# Substitutions in a minibinder against a bacterial PIN domain-containing protein

The starting design was a 63-residue minibinder that set its second and third helices, and the loop between them, against a bacterial PIN domain-containing protein. All structures and binding outcomes described here were computed rather than measured.

Target sequence: MKYLLDTCVISEVIKREPNKNVISWLQAQDEDNLFLSILTFGEIQKGIQKDTDQNRKKKLKMWVEEDLKKRFENRIIPIDLKVVTNWGSIQGLAELAGRTMPTLDGLIAVSGLTYNCTIATRNTSDMEQSTAELFNPWEYKE

Starting design: MRLRERLRRLFAEKGESDDIYARAFEIVKEDLARNYDPATAGRGIFILWDVLREYRAAVRAAQ

Co-folded model of the target and the binder:
């Protein structure tokens, strides 16, 4: 089963005390089935830019460039015409129903839907209108 | 002993038993305990993926 990892999953991996369920779930997966959205790199860059600890910022930049980008090089889902067209259709229907998704969350969820991935995320409520399959690895049981 | 070698030993001794991921995670946490930073934490998880991949490949080759 293919999974698109939401940014919160990557953020968890680099914490001092990452959630045990998330780590156990990640280790149970075949890495070749794990994908990232191109938007996740933008969100990580924003977080790095806002970090006031200059040494930590430098180390994070290096990890993103030398480790994360290289590791996922062939498993980054783009925001292409197919994704944005699907997002426009889904978000338009959501607006008519008065239940819009936050834009970045919606684009990530629709990217997964478009490329046949389940979305691994902690924040399933913000993606419910996408119709994508959602999984919360914080609730994973071995 | 280095993180990679510790993880290889774990998988060689226990295989993919029910509690293996929790045990592997504790080894990664022990490796980080002295000098945490986010890059080292991320590399630790990637090393775990490398060792797991190599173990699974060895099991398939033995079948």

Helix 3 supplied most of the interface, laying nonpolar side chains against target residues including I14, I23, L26 and W63, with salt bridges alongside. The loop reached target residues I14 to R16 and K59, while helix 2 lay along the target between E17 and A28. Each variant was made from the best design so far, termed the working design.

## K29N

Binder K29, in helix 2, formed a salt bridge with target E17. With asparagine there, predicted binding weakened relative to the starting design. N29 only grazed target P18, suggesting that the short, neutral amide could not replace lysine in this setting.

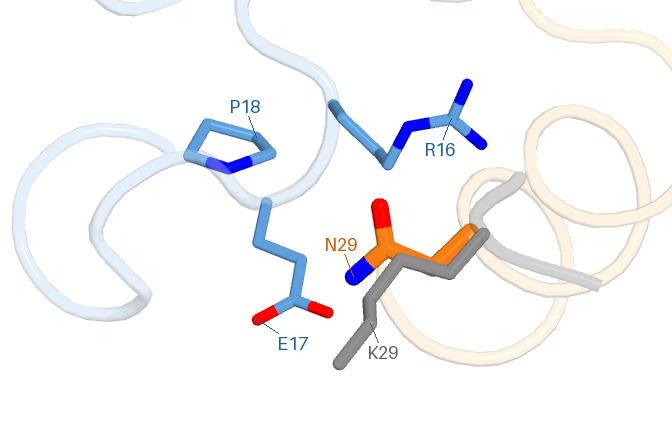
K29N near target R16, E17 and P18, with the old side chain gray, the new one orange and target residues blue. The close-ups each come from a single predicted structure, whose polar contacts are dashed; the text counts only contacts that most of the models share.

## F25I/A41Y

Binder F25 rested against target P18, K20 and I23, and A41, in helix 3, against target I14. Together, the substitutions appeared unfavorable to modelled binding. The variant could not be placed reliably; tyrosine may have crowded the interface, but neither change was isolated.

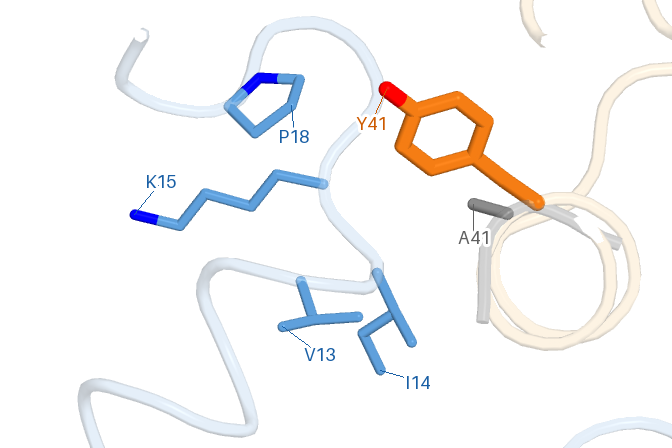
A41Y beside target V13, I14, K15 and P18.

## L48N/R56V

In helix 3, binder L48 lay against target Q27, while binder R56 skimmed Q27 to Q29. The computed verdict on this pair was strongly detrimental. No dependable pose emerged, so contacts could not explain the loss.

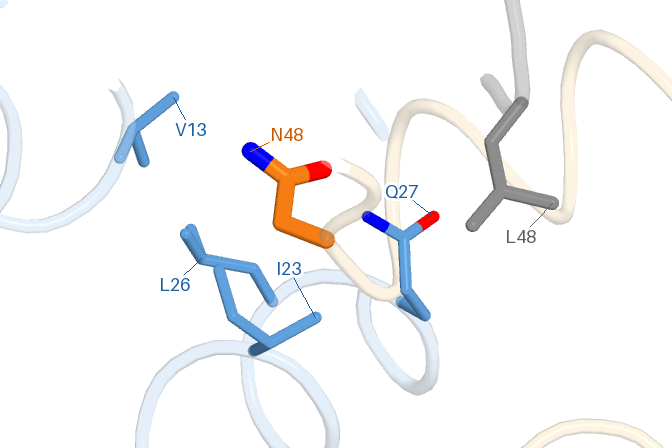
L48N near target V13, I23, L26 and Q27, with the variant laid onto the earlier design's pose.

## Y21R/F25T

These substitutions replaced two helix 2 aromatics: Y21, which touched target Q27 and A28, and F25, which covered target P18, K20 and I23. The variant was predicted to bind far more avidly and became the working design.

R21 made a backbone hydrogen bond with target Q27, while T25 hydrogen-bonded to the same glutamine and still touched I23. Binder E26 gained a salt bridge to target K20 and binder L32 met target P18, although K29 lost its bridge. Polar side chains probably suited the surroundings of Q27 better than two rings, but the gain belonged to the pair.

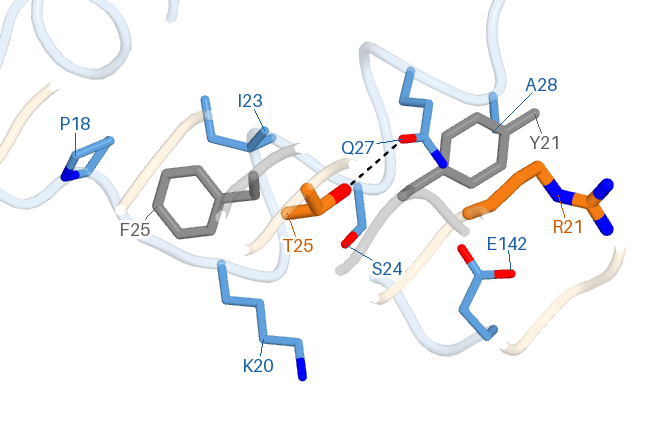
Y21R/F25T among target P18, K20, I23, S24, Q27, A28 and E142.

## R21M/R53G

Binder R21 engaged target Q27, and binder R53 paired with target E31 while lying near the like-charged R71. Replacing both greatly weakened predicted binding and left the pose uncertain. Lost polar contacts or glycine's tendency to loosen helices could have been responsible.

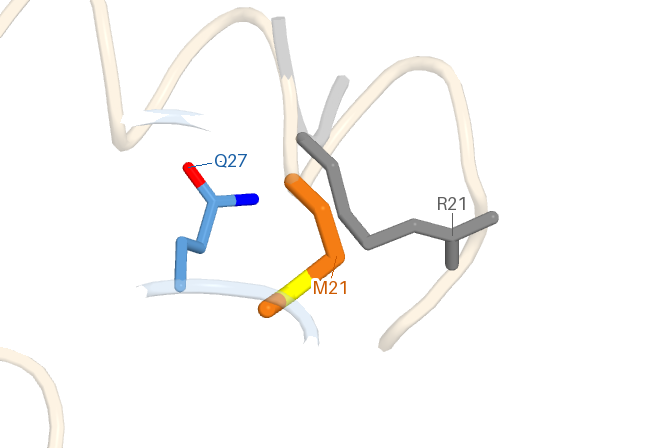
R21M beside target Q27.

## R21W

Here binder R21, with its packing and backbone hydrogen bond at target Q27, was replaced alone. Tryptophan seemed highly unfavorable to computed binding. No reliable placement was found; a rigid indole may have fitted poorly where flexible arginine had lain.

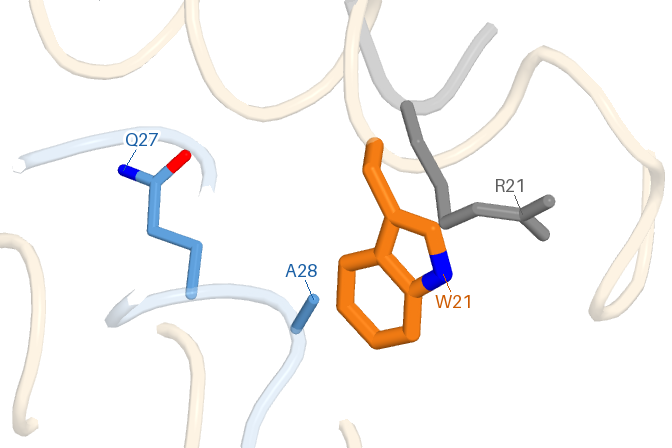
R21W beside target Q27 and A28.

## T25W

Binder T25 touched target I23 and hydrogen-bonded to Q27. The prediction judged tryptophan strongly detrimental. W25 contacted target P18 and I23 but lacked the hydrogen bond, and neighboring binder residues lost their contacts with target K20 and P18. The large ring probably altered how helix 2 sat.

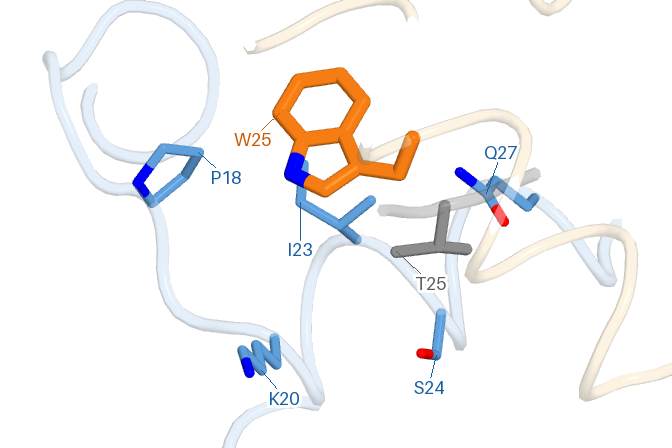
T25W among target P18, K20, I23, S24 and Q27.

## D18P

Binder D18, early in helix 2, made only glancing contact with target E142. The proline variant was expected to bind more avidly than the working design and was carried forward. Proline made no persistent target contact, and binder F46 lost a backbone hydrogen bond to target R71, so the contacts did not explain the gain. Removing a negative charge near E142, or stiffening the start of the helix, may have helped.

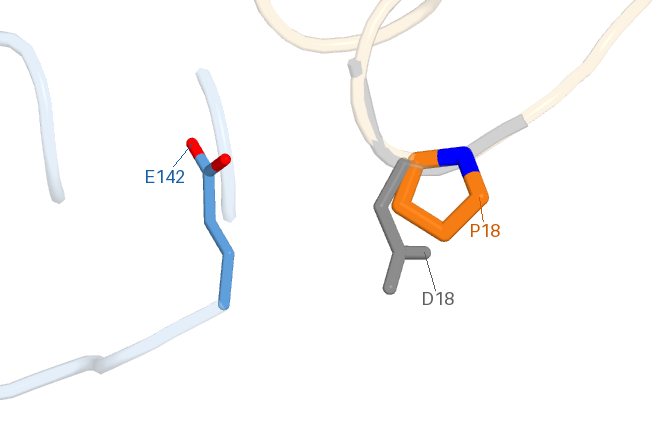
D18P near target E142.

## T25F

Binder T25, resting on target I23, was returned to phenylalanine. Predicted binding weakened. As with tryptophan, the ring reached target P18 and I23, while binder L32 lost target P18 and binder K29 shifted from target K20 to E17. This suggested that a small residue at position 25 was useful in itself.

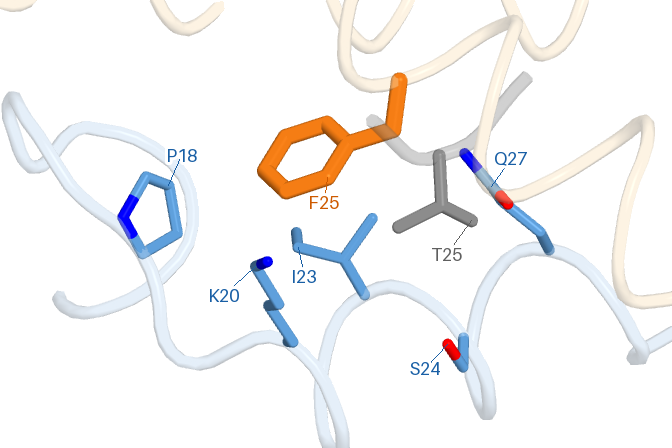
T25F among target P18, K20, I23, S24 and Q27.

## L32Y

Binder L32, in helix 2, leaned on target P18. Tyrosine appeared markedly unfavorable to modelled binding. Y32 merely brushed target K15, R16 and P18, so the longer, flat side chain apparently could not reproduce leucine's fit against this target loop.

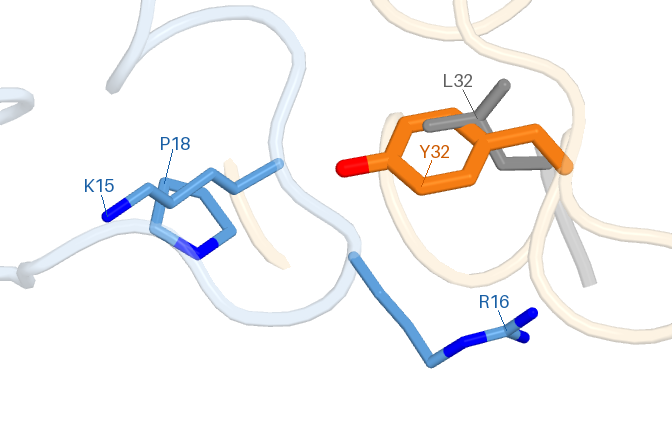
L32Y near target K15, R16 and P18, with the old binder laid onto the new pose.

## W49L

Binder W49, in helix 3, hydrogen-bonded to the backbone of target L26 and touched L26, E31 and L34. The computed verdict on leucine was beneficial, and it joined the working design.

L49 settled against target L26 and Q27. Binder P18 now met target E142, binder P38 regained target I14, and binder K29 returned to target E17, while helix 2 contacts with target P18 and K20 lapsed. The smaller hydrophobe may have allowed a better overall seating, outweighing the lost hydrogen bond.

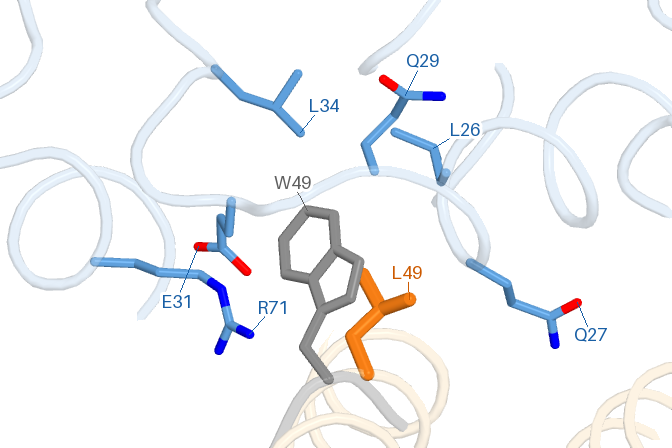
W49L among target L26, Q27, Q29, E31, L34 and R71.

## A41L/L48F

Binder A41 and L48 contacted target I14 and Q27, respectively. With both enlarged, the variant was predicted to bind far less avidly. L41 additionally reached target K15, R16 and P18, and F48 stayed on Q27, but binder T25 lost target I23. The added bulk probably displaced helix 2, though either substitution could have done so.

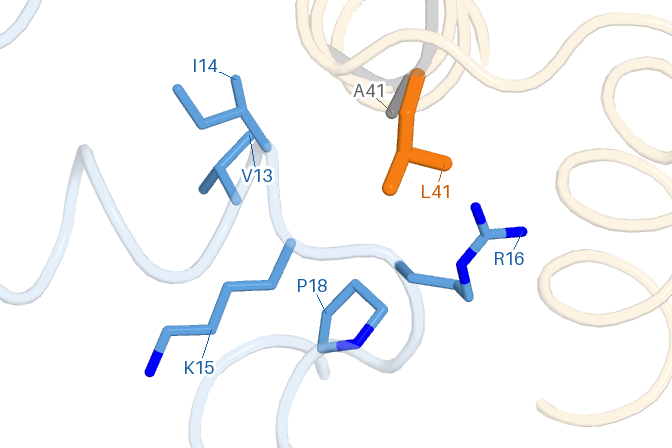
A41L among target V13, I14, K15, R16 and P18.

## R21W after D18P and W49L

Binder R21 now formed a salt bridge with target E142 besides engaging Q27. Tryptophan again greatly weakened predicted binding. W21 lay against target S24 and Q27 and hydrogen-bonded to E142, but the salt bridge and backbone hydrogen bond disappeared, as did binder T25's contacts. Arginine's charge and flexibility both plausibly mattered.

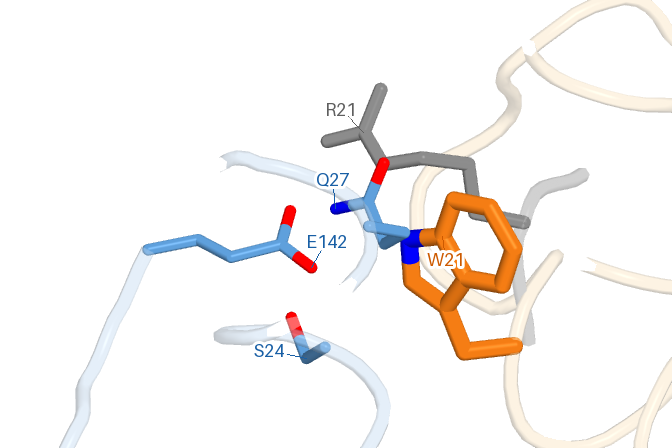
R21W beside target S24, Q27 and E142.

## A41I/R56S

Binder A41 sat on target I14, and binder R56 hydrogen-bonded to the backbone of target Q27. The pair of substitutions seemed strongly unfavorable to computed binding. I41 spread over target I14 to R16, while binder Y36 lost its hydrogen bond to I14 and its contact with K15. S56 made no lasting contact. Crowding of Y36 and the loss of arginine's reach were both possible causes.

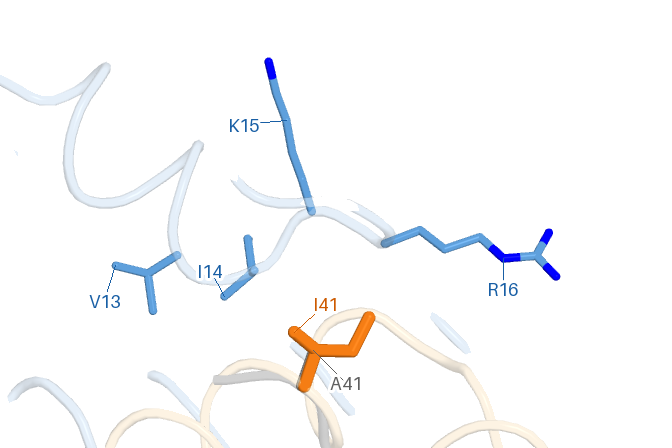
A41I beside target V13, I14, K15 and R16.

## K29H/D37W

Binder K29 and the loop residue D37 formed salt bridges with target E17 and K59, respectively. The prediction judged their replacement roughly inconsequential, and the working design was retained. H29 scarcely reached target R16, whereas W37 lay across target N55, R56 and K59. The new packing may have offset the two lost bridges.

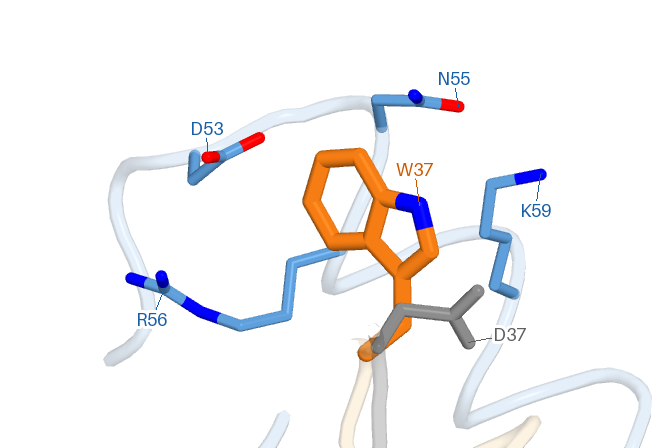
D37W near target D53, N55, R56 and K59.

## D37E/G42M

Binder D37 paired with target K59, and G42, in helix 3, lightly touched target V13, I14 and W63. The variant was expected to bind far less avidly than the working design. E37 kept the salt bridge, and M42 pressed against target I14, L60 and W63, but binder F46 lost target W63 and D67. Methionine may have wedged the surfaces apart, although it was not tested alone.

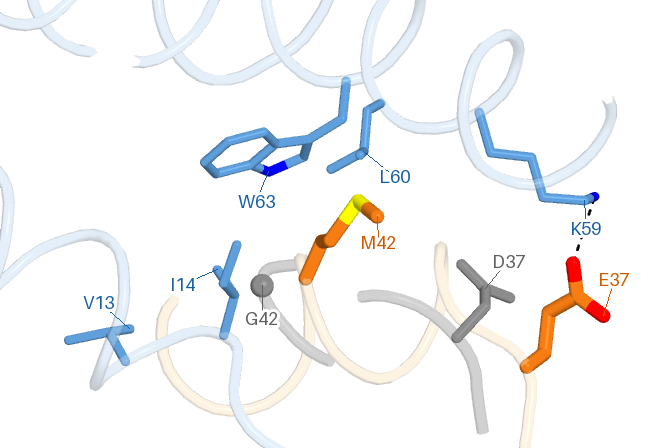
D37E/G42M among target V13, I14, K59, L60 and W63.

## D18P/Y21R/F25T/W49L

The best design overall carried these four substitutions. It was predicted to bind far better than the starting design, with a confidently modelled interface.

Final design: MRLRERLRRLFAEKGESPDIRARATEIVKEDLARNYDPATAGRGIFILLDVLREYRAAVRAAQ

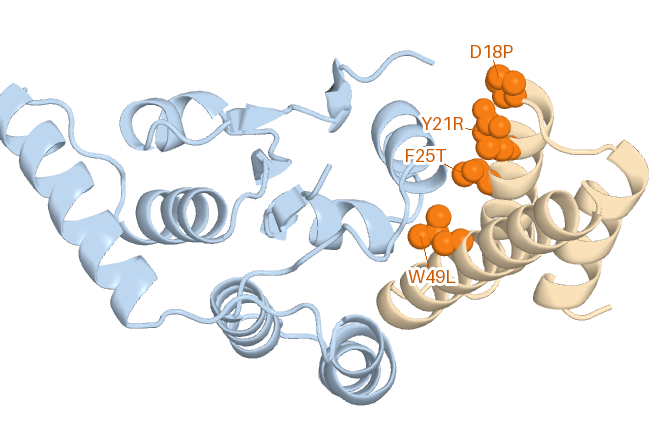
The final complex, with the target pale blue, the binder pale orange and side chains that differ from the start as orange spheres.

The predictions favored a nonpolar helix 3 face, with binder P38, A39, A41, I45, F46 and L49 covering the target around I14, I23, L26 and W63. At its edges, binder Y36 held the backbone of target I14, and binder K29, D37, R43, D50 and R53 paired with target E17, K59, D67, R71 and D32, respectively. Target Q27 was a hub, hydrogen-bonded by binder R21, T25 and R56 and flanked by binder L48, L49 and L52.

On the binder, the models preferred proline at 18, arginine at 21, a small polar threonine at 25, and leucine over the aromatics tried at 32 and 49. They disfavored tryptophan at 21, rings at 25 and asparagine at 29. Every variant that enlarged position 41 or 42, or replaced L48 or R56, also fared worse, though always alongside a second substitution. Overall, the predictions favored side chains that left their neighbors well seated over bulky ones that added contacts of their own.